# Mutating a minibinder against molybdenum cofactor guanylyltransferase

The target is molybdenum cofactor guanylyltransferase from Sphingomonadaceae.

Target sequence: MRILVLAGGEGRRIGGLKPQRLLGGESLLDRALRFARAWSDEVEVADGGSDAPGIGGPLGAVAGALAKGGDFLTIACDMPFLPHDLAERLARTEAAAALAESGGRLHPVCALWRARAADGLAAYLATGRRSLHGFAEAVGYEAVEWGTDPVDAFFNINDEDDLARAEAMLSNAL

Starting binder sequence: VSREERRIDRLLEQYIEDALGDLKGYAREIERLVRSGASPEAILEEFELYLKTLAFLNEVASEYIRRARRR

Backbone model:
């Protein structure tokens, strides 16, 4: 299974911090790559260079990956504690998109995108909307829920306080 | 308020957040195009996407408010 690591890009960056910020001495990007490589030998970074022309943000990366054909998984580098069963549980679904959910929130940046999702892209773009959530809705999605006890595995780092919390979590081996 | 009602409210909140993010992106791109001296046609095309997104935001925000007022 191909895995696309969303590392940001022009204008529609995921997370609040640059992928080069350090957590436990490891960049957020390098950490995300290490997690992705435990699931797949086919791991790419979406840093804007392979985005579909004229589409910014995370949707541009997803559109570029859809153009290559086949199914793929997206993850965000600002979520350093992703669950080890992410790919497996999302793959059990049948919908054109499978989105992770926790704490009552969807995480469209952590999703399985099936090749047939490409069929809905042009119509979605014509609406003027560009969010991954909206695209998932347009093609039909399934949400897969994780619990938040003892922690929310989809915790994301948006600022320095979040990074400090992540460092504390890492030190406690939780 | 039921568990399903709360879930619907949270989804509408996410749609509102998404639409606001899209609008911010379009606003920044329009500003960039103006500063770079882009053609009026390029600027208007981007502004039309902004307006479509604003119409969507109005739709989801209106539904969110209607649900809040029924309680």
């Amino acid at each position: 299974m191909r895995i696309l690591v969303l590392a940001g890009g022009e204008g529609r960056r995921i997370g609040g911090l640059k992928p080069q910020r350090l957590l436990g001495g490891e960049s957020l990007l390098d950490r995300a790559l290490r997690f992705a490589r435990a699931w797949s030998d086919e791991v790419e970074v979406a840093d804007g260079g392979s985005d579909a022309p004229g589409i910014g943000g995370p949707l541009g990366a997803v559109a570029g990956a859809l153009a290559k054909g086949g199914d793929f998984l997206t993850i965000a580098c600002d979520m350093p504690f992703l669950p080890h069963d992410l790919a497996e549980r999302l793959a059990r679904t049948e919908a054109a998109a499978a989105l992770a959910e926790s704490g009552g929130r969807l995480h469209p940046v952590c999703a399985l995108w099936r090749a047939r999702a490409a069929d809905g892209l042009a119509a979605y773009l014509a609406t003027g909307r560009r969010s991954l959530h909206g695209f998932a809705e347009a093609v039909g999605y399934e949400a897969v829920e994780w619990g938040t006890d003892p922690v929310d595995a989809f915790f994301n780092i948006n600022d320095e306080d979040d990074l400090a919390r992540a460092e504390a979590m890492l030190s406690n081996a939780l | 308020v039921s568990r399903e009602e709360r879930r619907i409210d949270r989804l509408l909140e996410q749609y509102i957040e998404d639409a606001l993010g899209d609008l911010k992106g379009y606003a920044r791109e329009i500003e960039r195009l103006v500063r770079s001296g882009a053609s009026p046609e390029a600027i208007l095309e981007e502004f039309e996407l902004y307006l479509k997104t604003l119409a969507f935001l109005n739709e989801v925000a209106s539904e969110y408010i209607r649900r809040a007022r029924r309680r």

The site takes in a target loop running from Gly103 to Pro108, a second loop from Gly128 to Ser131, helical residues on either side of that second loop, and the strand residues Glu101 and Glu145. Residues numbered above 100 always belong to the target, and the rest to the 71-residue binder.

All structures and outcomes here come from computer predictions, with nothing measured at the bench. Each variant is built on and compared with the reference, the best design so far. The first reference is the starting binder, which the prediction cannot place on the target with confidence.

## Positions 10 and 49

The first variant combines R10H in the binder's first helix with L49H in its second. Without a reliable pose, neither Arg10 nor Leu49 has known partners. The variant is predicted to bind more weakly and is dropped. It also lacks a reliable pose, so contacts cannot explain the result.

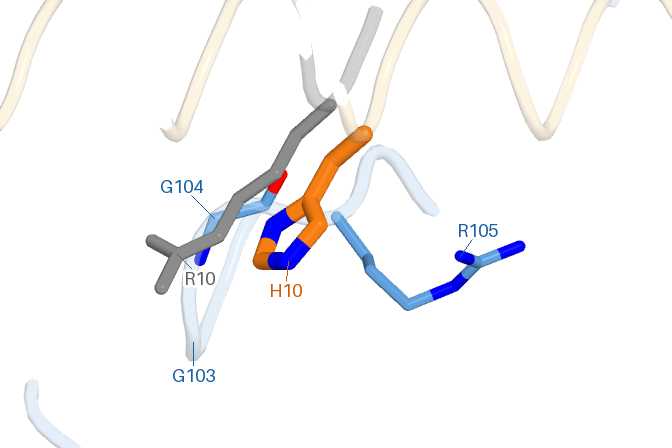
R10H near the target's Gly103, Gly104 and Arg105, with the old side chain gray, the new one orange and target residues blue. Only one of the repeated predictions is pictured each time, with dashes for its possible hydrogen bonds; the discussion ignores those that don't recur across predictions.

R10N changes the same arginine on its own. Predicted affinity increases greatly, and this becomes the reference. The binder now has a defined pose, with Asn10 resting on the target's Gly104 and hydrogen bonding to its backbone. A short, neutral amide probably suits a loop that offers exposed backbone next to the positive Arg105.

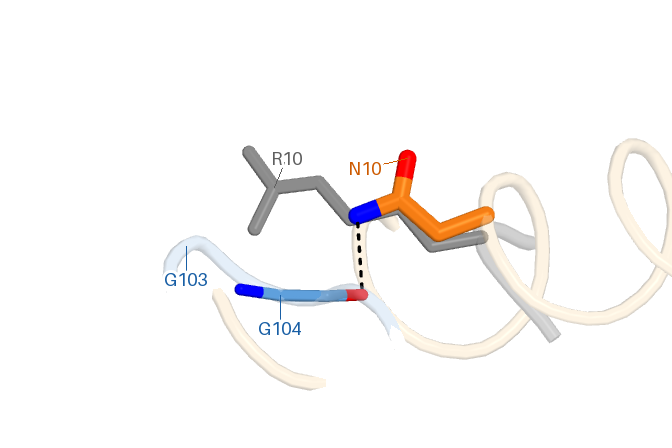
R10N beside the target's Gly103 and Gly104.

L49A shortens a leucine that lies against the target's Gly128. The modelled interaction gets weaker, so Leu49 stays. Alanine hardly reaches Gly128. Since glycine has no side chain to offer, the binder probably has to supply the bulk for this contact.

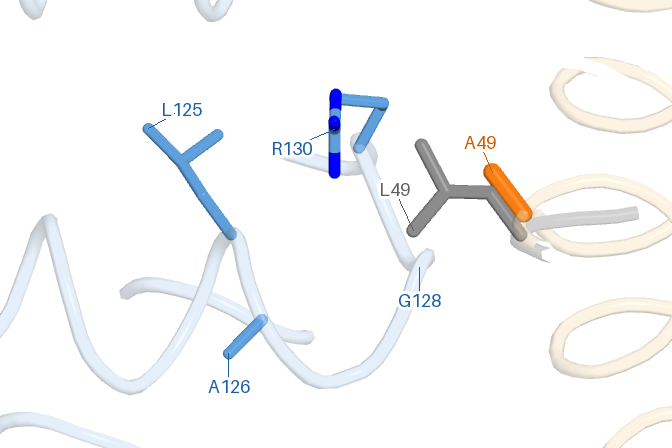
L49A with the target's Leu125, Ala126, Gly128 and Arg130.

## The middle of the first helix and its partners in the second

Q14M and T53V come together. In the reference, Gln14 leans on the target's Arg105 and hydrogen bonds to the Leu106 backbone, while Thr53 hydrogen bonds to the Gly128 backbone. The variant is expected to be a much stronger binder, and both mutations are carried forward.

Met14 settles against Leu106, Pro108 and His133, and Val53 against Gly128 and Arg129. Elsewhere, Asn10 gains a hydrogen bond to Arg105 and Tyr15 comes to rest on Glu137. Asn10 no longer packs against Gly104, Leu11 leaves Leu106, and the Glu17 salt bridge to Arg105 is lost. Nonpolar packing may be worth more here than the hydrogen bonds it replaces, though neither mutation can be credited separately.

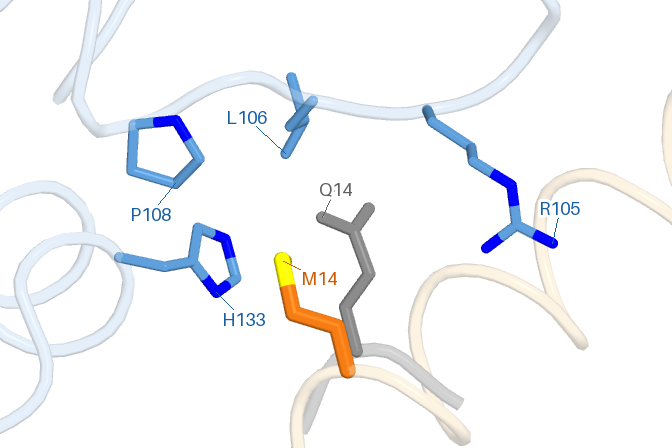
Q14M among the target's Arg105, Leu106, Pro108 and His133.

The next variant carries M14F and Y15F. Met14 sits on the patch just described, and Tyr15 lies against His133 and Glu137, hydrogen bonding to the glutamate. Predicted affinity decreases sharply, and the pair is discarded. No reliable pose remains. A rigid ring may fit poorly at position 14, and Phe15 lacks the hydroxyl that bonds to Glu137, so either could contribute.

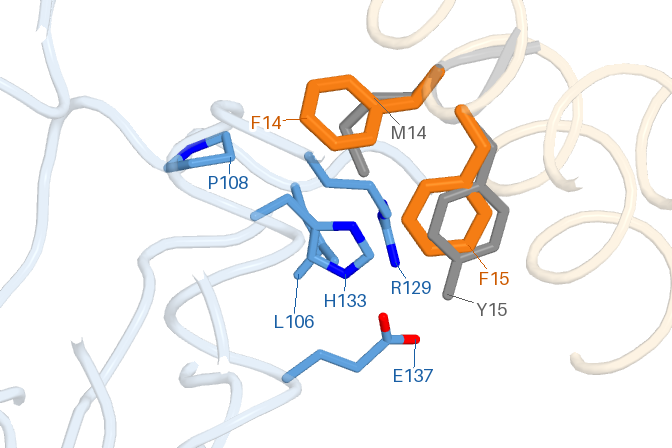
Y15F and M14F, laid onto the reference pose, with the target's Leu106, Pro108, Arg129, His133 and Glu137.

L11I swaps the binder's Leu11, which touches His133, for its isomer. Predicted binding is essentially unchanged, and the reference keeps leucine. Ile11 contacts Leu106 instead, apparently an even trade.

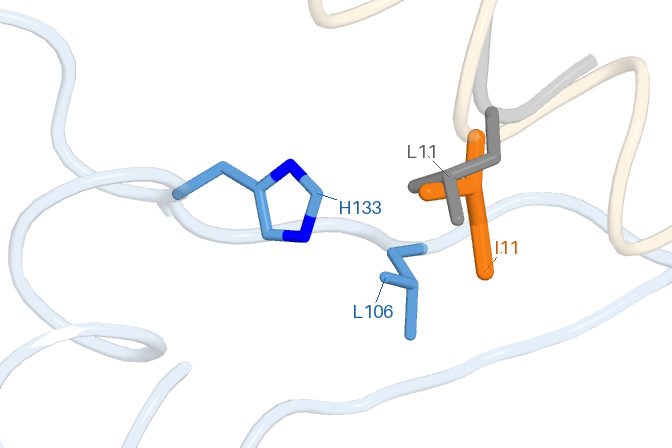
L11I near the target's Leu106 and His133.

L11I then appears with M14F, altering both the leucine on His133 and the methionine on Leu106, Pro108 and His133. This variant is predicted to bind far more weakly and is set aside. Ile11 only grazes His133, while Phe14 lies on Arg105 and Leu106, away from Pro108 and His133. Asn10 also loses its hydrogen bond and packing with Arg105. Because L11I alone is neutral, phenylalanine is the likelier cause, perhaps because it cannot follow the surface as flexible methionine does.

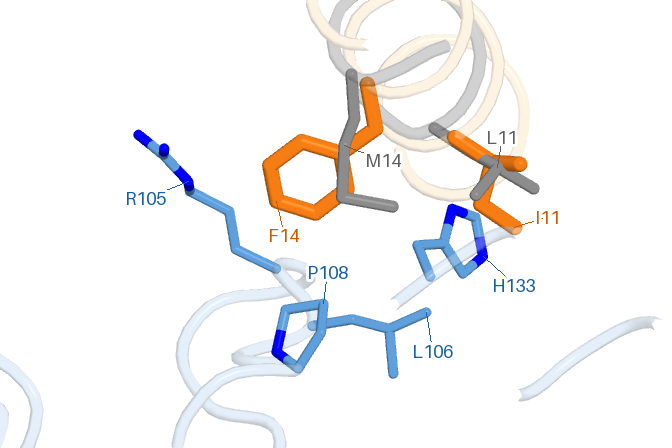
M14F and L11I with the target's Arg105, Leu106, Pro108 and His133.

Y15N with V53F changes the tyrosine on His133 and Glu137 and the valine on Gly128 and Arg129. The modelled interaction gets much weaker, and neither is kept. The pose becomes uncertain. Asparagine may be too short to reach Glu137, or phenylalanine too large for the valine's space; this variant cannot distinguish the two.

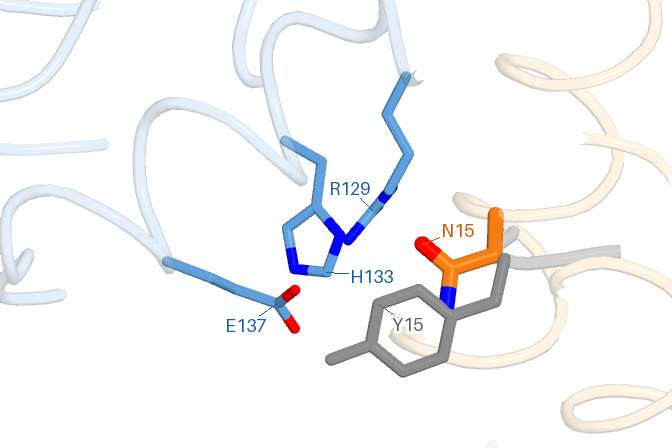
Y15N near the target's Arg129, His133 and Glu137.

## Around the target's Gly128 loop

D22R and K52S are made together. The binder's Asp22 lies against Arg129 and Arg130 and hydrogen bonds to the Arg130 backbone. Lys52 hydrogen bonds to the Ala126 backbone and touches Thr127. The pair is predicted to weaken binding greatly and is not retained. The binder can no longer be placed reliably. Arg22 would bring positive charge to an already positive loop, and Ser52 is probably too short to replace the lysine.

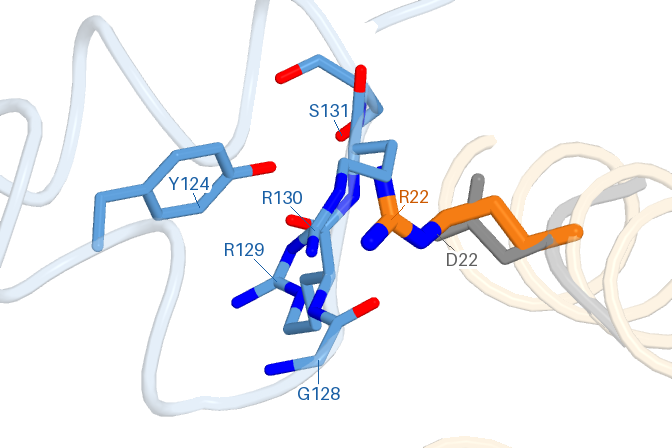
D22R, laid onto the reference pose, with the target's Tyr124, Gly128, Arg129, Arg130 and Ser131.

F56Y adds a hydroxyl to the binder ring that rests on Arg129. The variant is expected to be a weaker binder, so Phe56 remains. Tyr56 keeps the packing and adds a hydrogen bond to Arg129, and Leu11 picks up a contact with Leu106. These contacts do not explain the decline, but they show that an extra hydrogen bond need not improve a prediction.

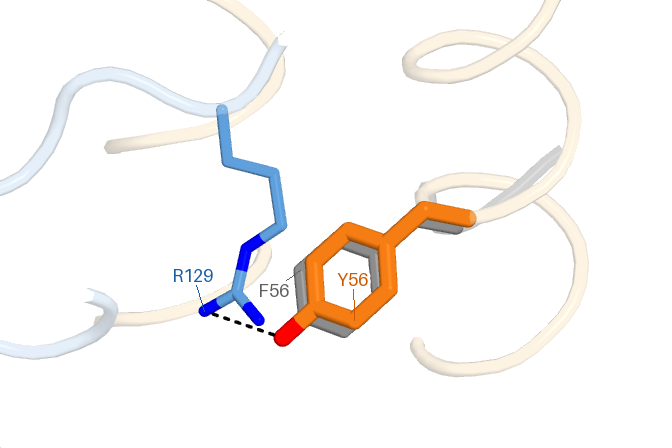
F56Y against the target's Arg129.

D22Q changes only the aspartate beside Arg129 and Arg130. Predicted affinity decreases steeply, and Asp22 is kept. Again there is no dependable pose. Glutamine can still hydrogen bond, but it is longer and uncharged, which suggests that this spot needs aspartate's negative charge, its short reach, or both. That would also fit the result with Arg22.

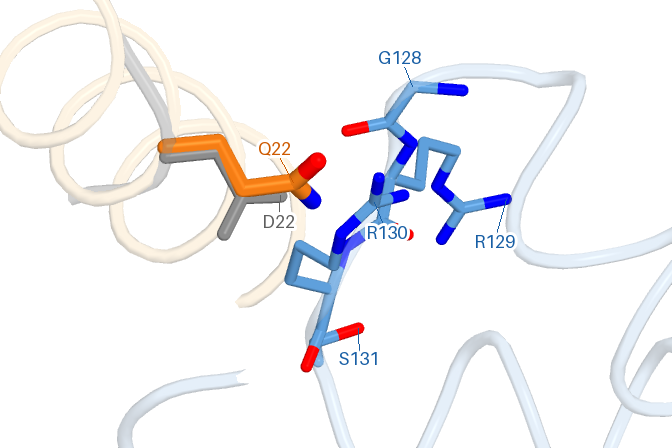
D22Q, laid onto the reference pose, with the target's Gly128, Arg129, Arg130 and Ser131.

Y26E replaces a binder tyrosine that covers Gly128 and hydrogen bonds to its backbone. The variant is predicted to bind more weakly and is dropped. Glu26 merely brushes Gly128 and Arg130. The nearby arginines apparently do not make up for the lost ring and hydrogen bond.

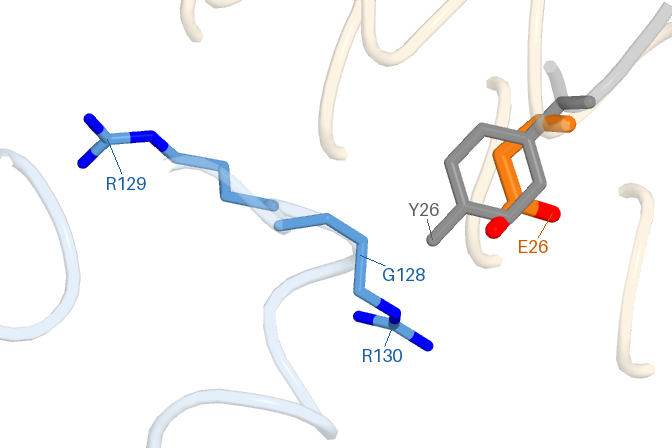
Y26E with the target's Gly128, Arg129 and Arg130.

Y26D puts a shorter acid in place of the same tyrosine on Gly128. The modelled interaction gets weaker, leaving Tyr26 in place. Asp26 makes only a faint contact with Gly128. Taken together, the two acids suggest that reach and backbone contact matter more at this position than charge.

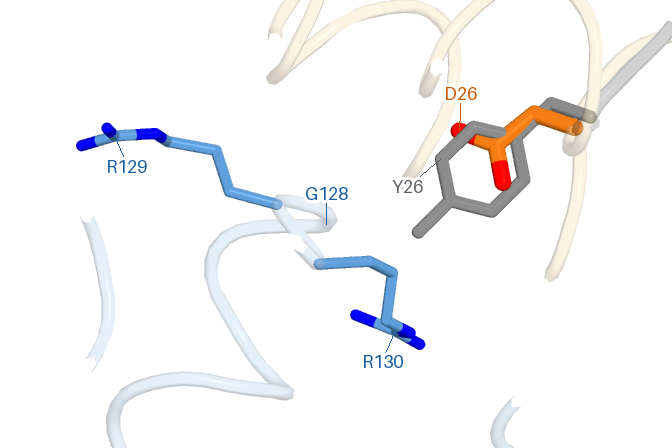
Y26D with the target's Gly128, Arg129 and Arg130.

K52E reverses the charge of the lysine that meets the Ala126 backbone and Thr127. This is predicted to weaken binding, and the reference stands. Glu52 scarcely touches Thr127, and the hydrogen bond is gone. Backbone carbonyls are often exposed at the end of a helix, and lysine can donate a hydrogen bond to them where a carboxylate cannot.

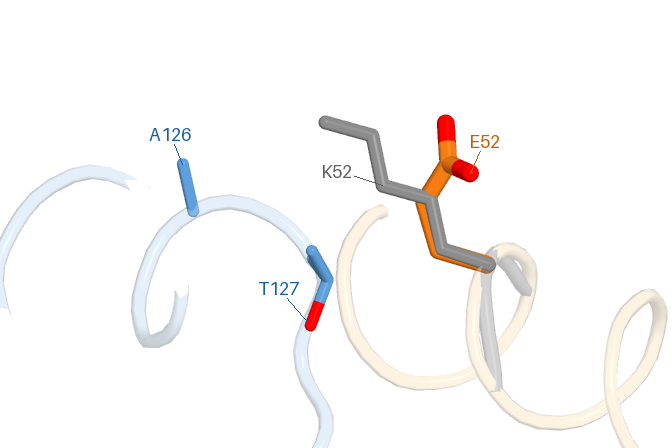
K52E beside the target's Ala126 and Thr127.

## The Gly104 loop, Arg129 and Glu137

R7N shortens a binder arginine that lies over Gly104. Predicted affinity decreases, so Arg7 stays. Asn7 is left with little contact to Gly104, probably for lack of length. The lost positive charge may also matter, with the target's Glu101 and Glu145 nearby.

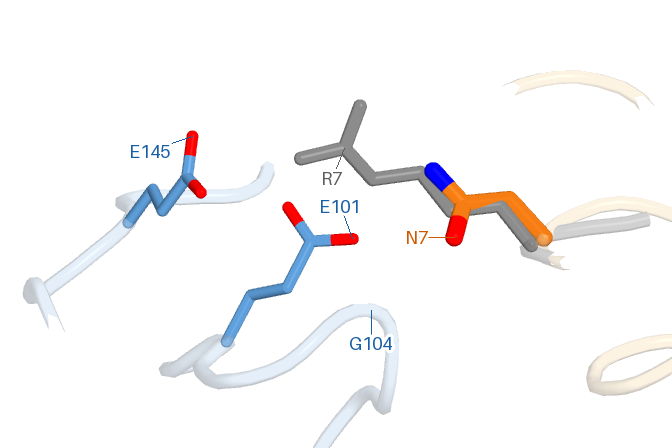
R7N with the target's Glu101, Gly104 and Glu145.

N10R restores the starting residue at position 10 and comes with F56V. Asn10 hydrogen bonds to the Gly104 backbone and to Arg105, which it also lies against, while Phe56 rests on Arg129. The variant is expected to be a far weaker binder and is discarded. Arg10 still touches Arg105 but loses the hydrogen bonds and puts like charges close together. Val56 still touches Arg129. Repulsion at position 10 would agree with the earlier gain from R10N, although the smaller side chain at 56 may contribute.

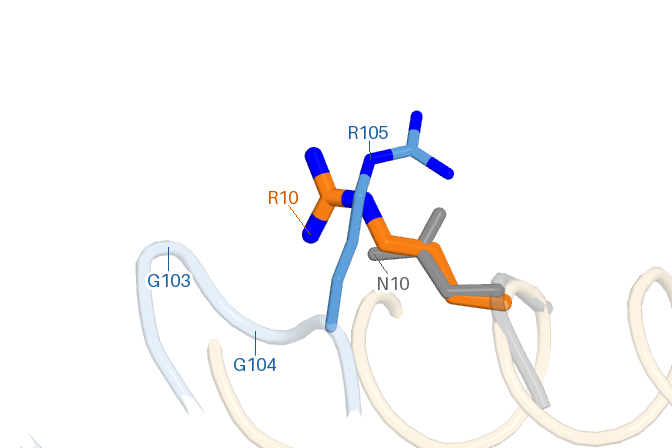
N10R near the target's Gly103, Gly104 and Arg105.

Y15K replaces the tyrosine that lies on His133 and Glu137 and hydrogen bonds to the latter. The variant is predicted to bind more tightly and becomes the reference. Lys15 forms a salt bridge with Glu137, which seems to outweigh the lost ring packing. A long side chain with a donor at its tip appears useful here: tyrosine and lysine both qualify, whereas phenylalanine and asparagine, tested only alongside other mutations, do not.

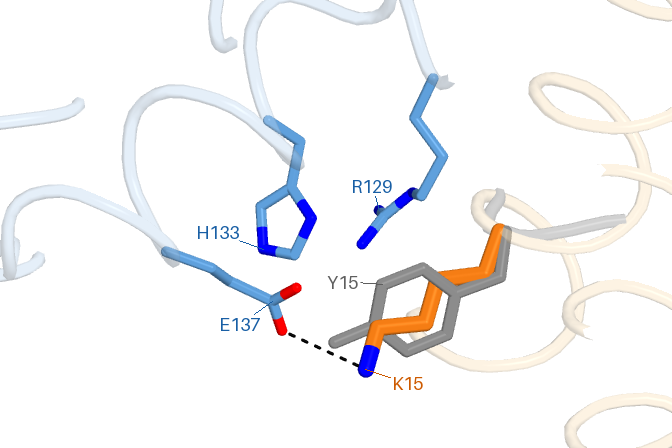
Y15K with the target's Arg129, His133 and Glu137.

## The resulting complex

The best design overall carries R10N, Q14M, Y15K and T53V. It has a confidently modelled interface and is expected to be a much stronger binder than the starting sequence.

Final binder sequence: VSREERRIDNLLEMKIEDALGDLKGYAREIERLVRSGASPEAILEEFELYLKVLAFLNEVASEYIRRARRR

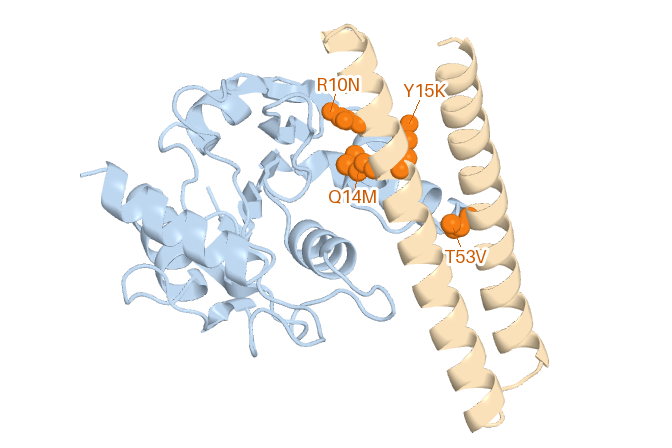
The final complex, with the target pale blue, the binder pale orange and the side chains that differ from the start as orange spheres.

## What the predictions favor

Along the binder's first helix, the predictions favor positive residues facing the target's glutamates. In the final model, Arg3 pairs with Glu145, Arg7 with Glu101 and Glu145, and Lys15 with Glu137. Position 10 does best with a small neutral amide that bonds to Gly104 and Arg105. Flexible, nonpolar Met14 covers Pro108 and His133, and neighboring position 11 accepts leucine or isoleucine. Asp18 touches Ser131 but, like Arg3, is untested.

At the target's Gly128 loop, the predictions favor close packing and backbone hydrogen bonds. Asp22 supplies a short acid beside Arg129 and Arg130, while Tyr26 and Lys52 reach the backbones of Gly128 and Ala126. Leu49, Val53 and Phe56 provide nonpolar cover for Gly128 and Arg129.

The predictions argue against arginine at 10, phenylalanine at 14, giving up Asp22, acids at 26 or 52, shortening Arg7 or Leu49, and adding a hydroxyl to Phe56.